# Designing a minibinder against a CarD family regulator

An exposed β-strand poses a particular chemical problem: its backbone hydrogen bonds are already satisfied by water, so a binder must replace them while also fitting the greasy and charged side chains nearby. That is the task at this site on a CarD family transcriptional regulator from Pygmaiobacter massiliensis. All structures and binding effects here are inferred by computation, not observed in experiments.

Target sequence: MFAIGDSFIYGENGICTLVDIQRKTLAKEPRVYYVLAPAFTANSLVYVPTDSPRLAEKIRPLLTPEEIYALIDGMPAVDTLWVEPEAARQDLYRHALTDGDRAPLIGMIKAIFAHQQQLKADGRKPRISDERFLKEAEKLLYDEFAYVLKIKQEDVLPLILERLGIEDNKASKKAVGDYI

Starting binder, 73 residues: MRKRRRSALGALISDPAFMDFLIRLIDDRRGGGVYYIDYDGYEYEVFLSVTEDDDELTIHIRFRRRRRRRRRR

Computed backbone of the complex, before any changes:
Amino acid sequence: MFAIGDSFIYGENGICTLVDIQRKTLAKEPRVYYVLAPAFTANSLVYVPTDSPRLAEKIRPLLTPEEIYALIDGMPAVDTLWVEPEAARQDLYRHALTDGDRAPLIGMIKAIFAHQQQLKADGRKPRISDERFLKEAEKLLYDEFAYVLKIKQEDVLPLILERLGIEDNKASKKAVGDYI
Amino acid sequence: MRKRRRSALGALISDPAFMDFLIRLIDDRRGGGVYYIDYDGYEYEVFLSVTEDDDELTIHIRFRRRRRRRRRR
């Protein structure tokens, strides 16, 4: 049960706010729709039938600030999610993005970042698909942190590094992957 | 300034008349895609996405430009 003004994660659309409930007829089918506004995509709306089975599948409540800080504190211990065969890895990452569970997203970010640093050391280029997955996982996770903690998206990584005790009094000397 | 321009576009999406016009256009064409529409003297780029079940509709609108003067009346 949702009220106008409620915010939640809605699948790959990320954080959305319920801004209206409208009766509309599309393709000769009159239905009642939830109208969702993505928090970080301006001038965008998502119309979802109020009786859609996708609602229960896609809606996730937002974390509390306390849960976010606990998640950050636990990041170093999260297992990396790397699988050598590319096709299996892509399936794993699509599943993690669709589910939206935060520990698997952290595991994706750590795995892809570590692998890309190794490729760079070897003079090789990263796969485009892995770069896309990294950006998608970071966006989904960091957008939630920014929204709930009421900070800018660009300030999320600095906050994570500060919380984990990474050199804040001088320029960071370590790659991001060393700390996540 | 630029903030006002973004506010005007947000207000347009909230305008029931504009949304009714857009929905009629979508029903006539049926399906997702990119549309270029003229509305109230401006040209807009409208991105539509429809899920597998045709149940969920995503609408994203970008301002393109003010139309140049037209021939004829």
């Amino acid at each position: 049960m949702f009220a106008i003004g409620d915010s939640f994660i809605y699948g790959e659309n990320g954080i959305c706010t319920l801004v209206d409930i409208q009766r509309k007829t599309l393709a000769k089918e009159p239905r009642v729709y939830y109208v969702l506004a993505p928090a970080f995509t301006a001038n965008s709306l998502v119309y979802v039938p109020t009786d859609s089975p996708r609602l229960a599948e896609k809606i996730r409540p937002l974390l509390t600030p306390e849960e976010i800080y606990a998640l950050i504190d636990g990041m170093p211990a999260v297992d990396t999610l790397w699988v050598e065969p590319e096709a299996a890895r892509q399936d794993l990452y699509r599943h993690a993005l669709t589910d939206g569970d935060r520990a698997p997203l952290i595991g994706m970010i750590k795995a892809i970042f570590a692998h890309q640093q190794q490729l760079k050391a070897d003079g090789r280029k990263p796969r485009i698909s892995d770069e896309r997955f990294l950006k998608e996982a970071e966006k989904l996770l960091y957008d939630e942190f920014a929204y709930v903690l009421k900070i800018k998206q660009e300030d999320v990584l600095p906050l994570i590094l500060e919380r984990l005790g990474i050199e804040d009094n001088k320029a960071s000397k370590k790659a991001v992957g060393d700390y996540i | 300034m630029r903030k006002r321009r973004r506010s005007a576009l947000g207000a347009l999406i909230s305008d029931p008349a504009f949304m009714d016009f857009l929905i009629r256009l979508i029903d006539d064409r049926r399906g997702g895609g990119v549309y270029y529409i003229d509305y109230d003297g401006y040209e807009y780029e409208v991105f539509l996405s429809v899920t597998e079940d045709d149940d969920e509709l995503t609408i994203h609108i970008r301002f393109r430009r003010r139309r140049r003067r037209r021939r004829r009346r």

Initially, the binder's third strand pairs through Leu57, Ile59 and Ile61 with target Tyr47, Leu45 and Asn43, while two helices pack alongside. Each design is compared with the parent sequence, the best so far. Residues are the binder's unless marked as the target's.

## Design 1: Leu9→Tyr/Ile13→Phe

This pair is predicted to impair binding. In the parent, both first-helix residues rest against target Asn43, and Ile13 also meets target Leu45. With the aromatics, no reliable pose emerges. The rings may be too bulky here, though neither change is tested alone.

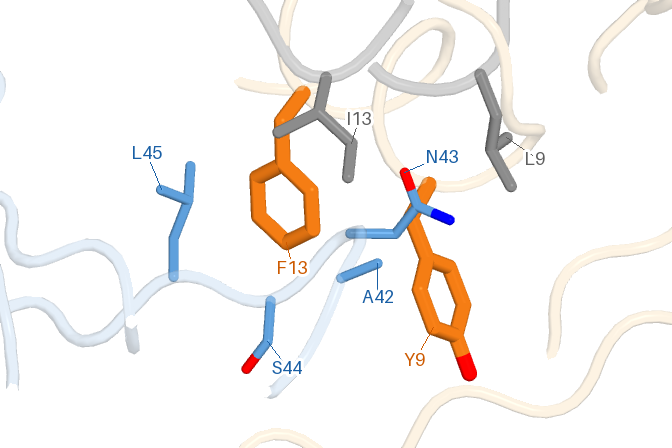
Leu9→Tyr/Ile13→Phe is overlaid on the parent pose near target Asn43 and Leu45, with old side chains gray, new ones orange and target residues blue. Dashes in these pictures mark polar contacts in a single prediction; the description keeps to bonds found in a majority of the models.

## Design 2: Asp27→Asn/His60→Lys

Predicted affinity is essentially unchanged, so the parent stays. On the second helix, Asn27 trades packing against target Leu26 for a hydrogen bond to the backbone of target Thr25. On the third strand, Lys60 loses histidine's bond to the backbone of target Ala42 and only grazes target Asn43 and Ser44. The gains and losses may cancel.

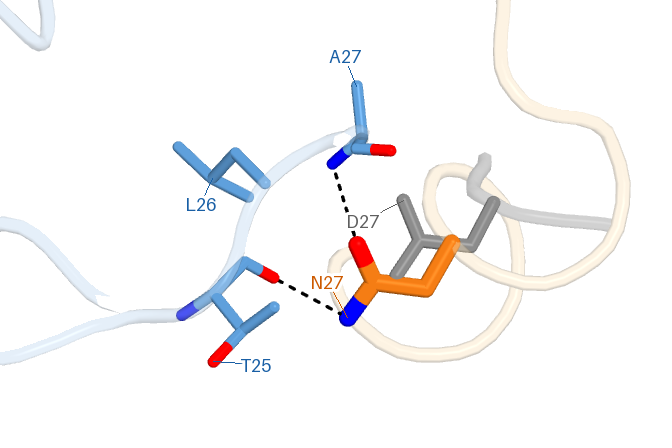
Asp27→Asn is shown beside target Thr25, Leu26 and Ala27.

## Design 3: Glu56→Val/Thr58→Ser

The modelled interface improves, and this becomes the parent sequence. Glu56, on the pairing strand, had a hydrogen bond to target Tyr10 and a salt bridge to target Lys58, but also lay against target Val46 and Val48. Val56 keeps only the contact with target Val48. Ser58 loosens its touch on target Val46, while Leu57 gains packing against target Tyr47.

Valine favors strands and avoids the cost of stripping water from a carboxylate, which may outweigh the lost polar bonds. The serine could contribute too.

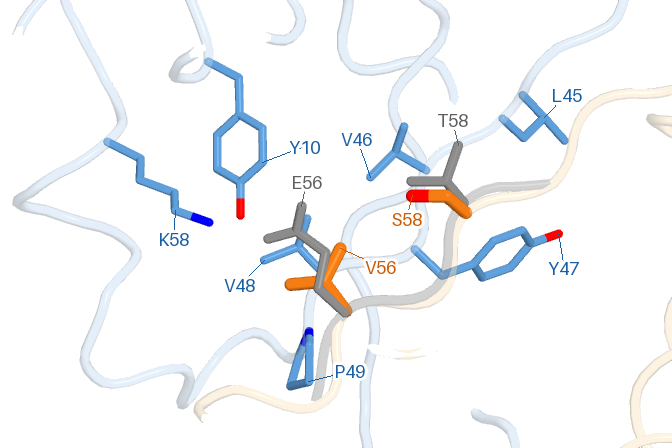
Glu56→Val/Thr58→Ser is shown with target Tyr10, Val46, Val48 and Lys58.

## Design 4: Ile23→Ala/Leu48→Thr

The predicted effect is negative. Ile23 on the second helix lies against target Lys24, whereas Ala23 meets target Leu26 in a shifted pose. Position 48, on the second strand, has no lasting target contact either way. Removing hydrophobic bulk could weaken the interface, the binder's own fold or both.

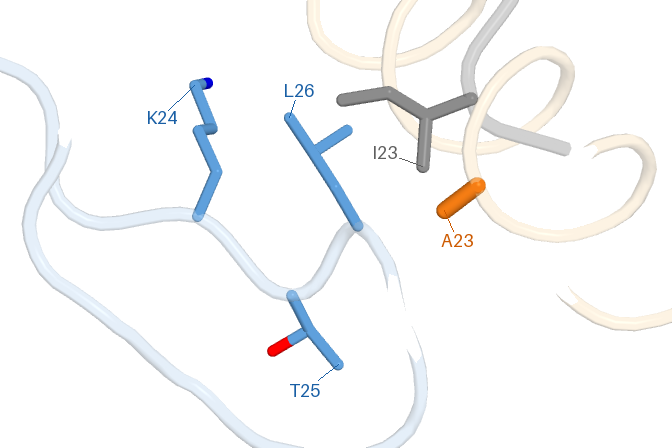
Ile23→Ala is shown near target Lys24 and Leu26.

## Design 5: Asp27→Ile/Asp55→Gln

These changes are expected to reduce affinity. Ile27 still contacts target Leu26 but cannot keep aspartate's hydrogen bond to the backbone of target Ala27. In the loop, Gln55 swaps a salt bridge with target Arg31 for packing on target Pro49 and a hydrogen bond to target Ser52. The new contacts apparently do not repay those of the two acids.

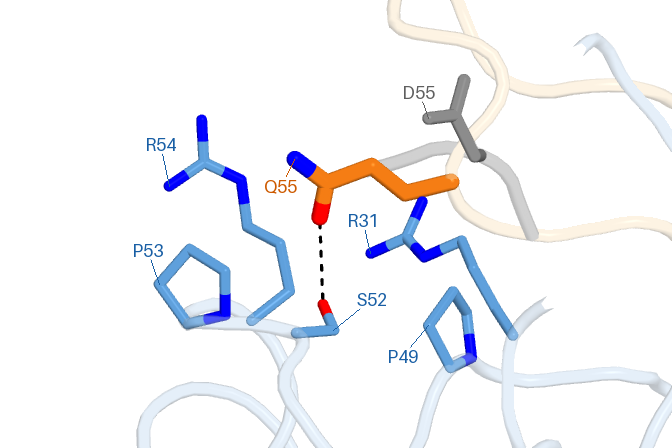
Asp55→Gln is shown among target Arg31, Pro49 and Ser52.

## Design 6: Ile13→Ser/Val56→Trp/Ile59→Thr

The modelled interface deteriorates sharply, and the binder cannot be placed with confidence. In the parent, Ile13 covers target residues 43–45, Val56 meets target Val48 and Ile59 meets target Tyr47. Two of these hydrophobic contacts turn polar and the third becomes much bulkier, so any of them could be responsible.

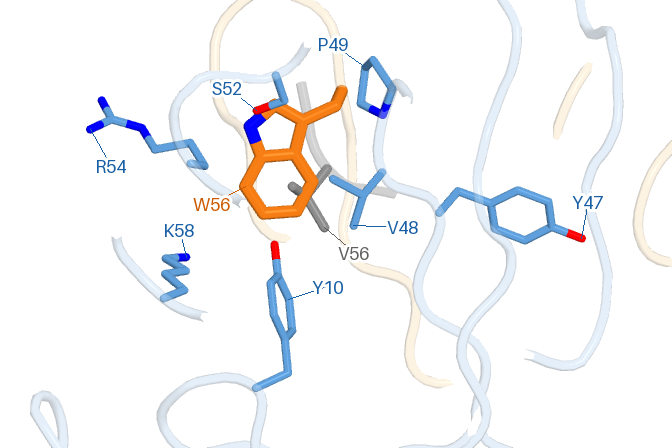
Val56→Trp is shown near target Tyr10, Val48 and Pro49.

## Design 7: Ile26→Val/Ile59→Val/Ile61→Met

This combination is expected to enhance affinity and is carried forward. Val59 and Met61 preserve the backbone bonds to target Leu45 and Asn43. Val59 gives up packing on target Tyr47, and Val26 on the second helix now only brushes target Leu26. Meanwhile, Pro16 gains a backbone hydrogen bond to target Lys24. Subtle hydrophobic repacking may let the helix settle better, but the contacts single out no one change.

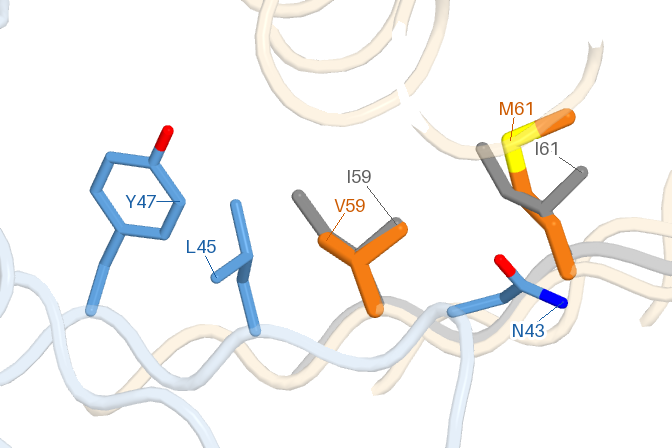
Ile59→Val/Ile61→Met is shown along target Asn43, Leu45 and Tyr47.

## Design 8: Asp54→Glu/Asp55→Ile

A large loss of affinity is predicted. The parent's loop aspartates engage target Ser52 and Arg54 from position 54, and target Arg31 from position 55. The pose now shifts: Glu54 reaches target Tyr10 and Lys58, while Ile55 packs against target Leu26 and pairs with the backbone of target Tyr47. Helix contacts to target Lys24 and Leu26 are lost, so attractive local bonds may come at the expense of overall fit.

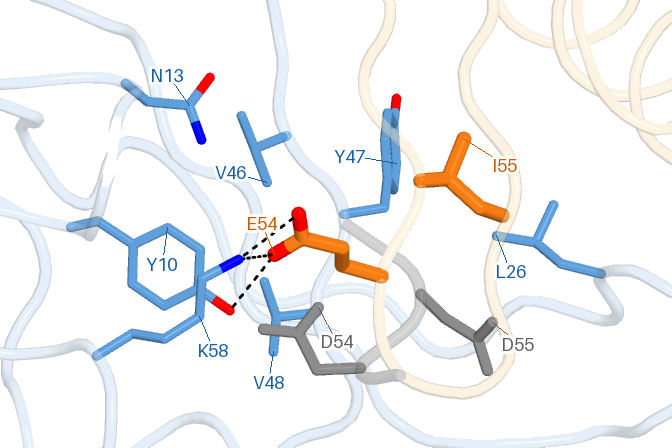
Asp54→Glu/Asp55→Ile is shown near target Tyr10, Leu26, Tyr47 and Lys58, with the old binder overlaid on the new pose.

## Design 9: Ile23→Tyr/Leu57→Tyr

Here the predicted effect is strongly negative. Tyr23 loses isoleucine's packing against target Lys24 and Leu26, and hardly reaches target Tyr47. Tyr57 keeps the strand pairing and adds packing and a hydrogen bond to target Leu26, yet Pro16, Met19 and Asp27 all lose contacts. Two large rings plausibly crowd the second helix out of position.

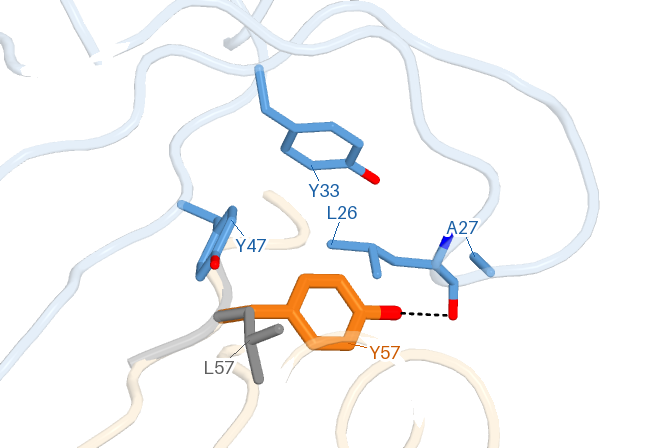
Leu57→Tyr is shown with target Leu26, Tyr33 and Tyr47.

## Design 10: Met19→Lys/Val50→Glu

Predicted binding is severely impaired, with no trustworthy pose. In the parent, Met19 on the second helix lies against target Tyr47, and Val50 on the second strand just grazes target Leu26. Charges at these hydrophobic positions are probably costly to bury, whether at the interface or within the binder.

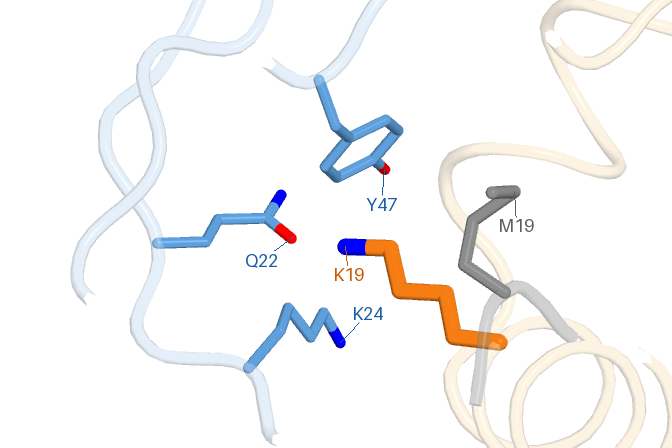
Met19→Lys is overlaid on the parent pose near target Gln22, Lys24 and Tyr47.

## Design 11: Asp27→His/Asp53→Lys

The modelled interface deteriorates. His27 hydrogen-bonds to the backbone of target Leu26, replacing aspartate's packing there and its bond to target Ala27. Lys53, on the second strand, loses the salt bridge to target Arg54, although Asp54 takes it over. Shifting the binder's charge toward positive may be unfavorable beside these basic target residues.

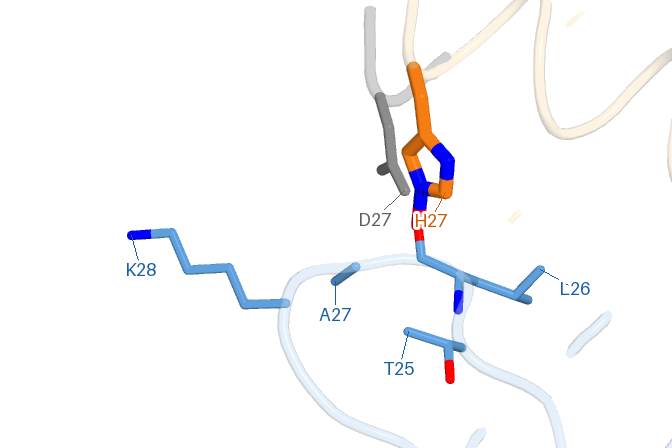
Asp27→His is shown beside target Leu26, Ala27 and Lys28.

## Design 12: Asp55→Ile/Val59→Ala

The predicted effect is about neutral, and the parent is retained. Ile55 again exchanges the salt bridge with target Arg31 for contacts with target Leu26 and Tyr47. Ala59 pairs with target Asn43 instead of target Leu45, suggesting that the strand slips by two residues. Ile55 is therefore tolerable in some contexts and cannot by itself explain design 8.

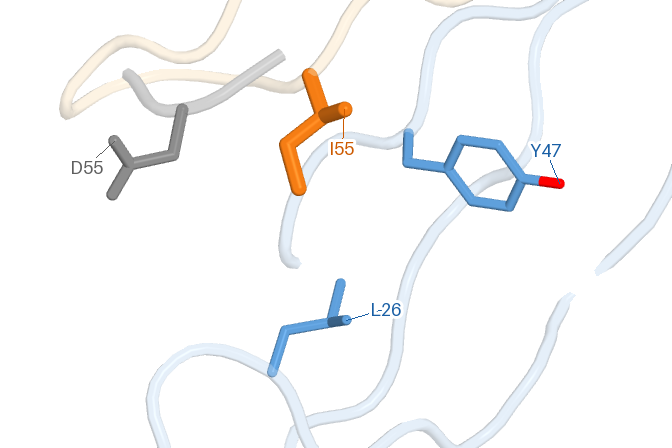
Asp55→Ile is shown near target Leu26 and Tyr47, with the old binder overlaid on the new pose.

## Design 13: Ile23→Ala/Asp27→Arg

Affinity is expected to fall. Ala23 keeps contact with target Leu26 but loses target Lys24. Arg27 packs against target Leu26 and Ala27 and bonds to the backbone of target Thr25, but brings positive charge near target Lys28. The echo of design 4 suggests that alanine is too small at position 23, though both tests include another change.

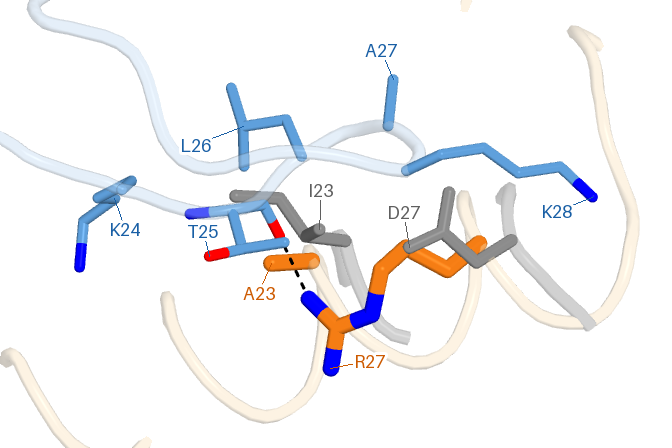
Ile23→Ala/Asp27→Arg is shown along target residues Lys24 to Lys28.

## Design 14: Asp27→Glu/Asp53→Thr

This pair is predicted to improve binding and becomes the parent sequence. Glu27 retains the negative charge and the packing on target Leu26, without the hydrogen bond to target Ala27. Thr53 gives up the salt bridge to target Arg54, which Asp54 now supplies. Ile13 gains a backbone hydrogen bond to target Gln22, and Met19 adds packing against target Lys24 and Tyr33. Better seating of the helices may explain the gain.

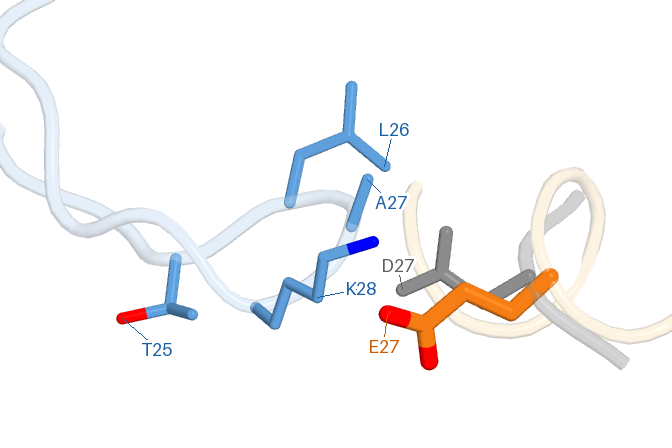
Asp27→Glu is shown beside target Leu26, Ala27 and Lys28.

## Design 15: Glu27→Gln/Asp54→Glu/Met61→Phe

The predicted effect is heavily negative, and no dependable pose is found. The changes neutralize the acid beside target Leu26, lengthen the partner of target Arg54, and put a rigid ring where methionine fits against target residues 43–45. Glu54 also appears in design 8, which makes it a suspect without isolating it.

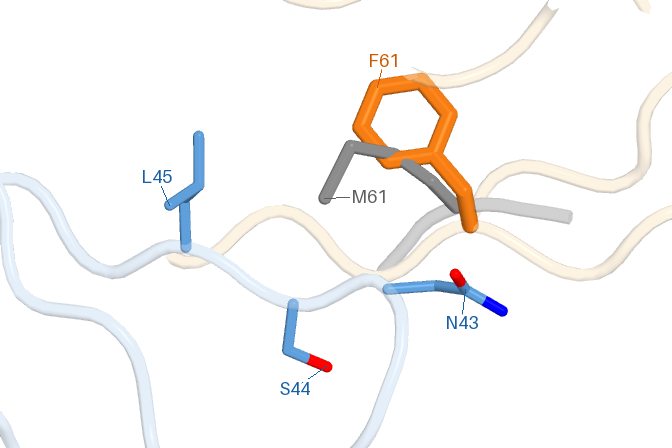
Met61→Phe is shown near target Asn43, Ser44 and Leu45.

## What this target wants from a binder

The best sequence overall is design 14: MRKRRRSALGALISDPAFMDFLIRLVEDRRGGGVYYIDYDGYEYEVFLSVTETDDVLSVHMRFRRRRRRRRRR

It combines the changes from designs 3, 7 and 14. Its modelled interface is confident, and its predicted binding is far better than the starting binder's.

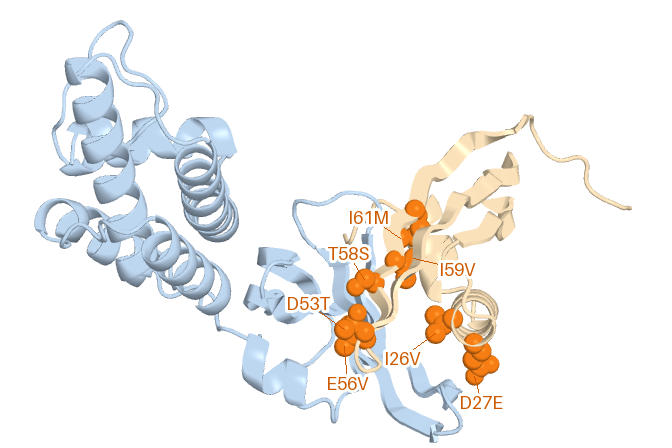
The final complex shows the target in pale blue and the binder in pale orange, with side chains that differ from the start as orange spheres.

The predictions favor a strand that pairs through positions 57, 59 and 61 with target Tyr47, Leu45 and Asn43. Moderate hydrophobic side chains suit it: leucine at 57, valine at 56 and 59, and flexible methionine at 61. On the helices, they favor nonpolar Ile13 against target Leu45, Met19 against target Tyr33 and Tyr47, and Ile23 against target Lys24 and Leu26.

Around this core, the preferred design keeps acids: Asp20 for target Lys24, Asp54 for target Arg54, Asp55 for target Arg31, and Glu27 beside target Leu26. An acid at 53 or 56 appears dispensable.

The predictions disfavor designs that add aromatic bulk to the core, put polar or charged groups at its hydrophobic positions, shrink Ile23 or lengthen Asp54. Since every design combines changes, these preferences are inferences, and an extra hydrogen bond or salt bridge seems to matter less than how well strand and helices fit together.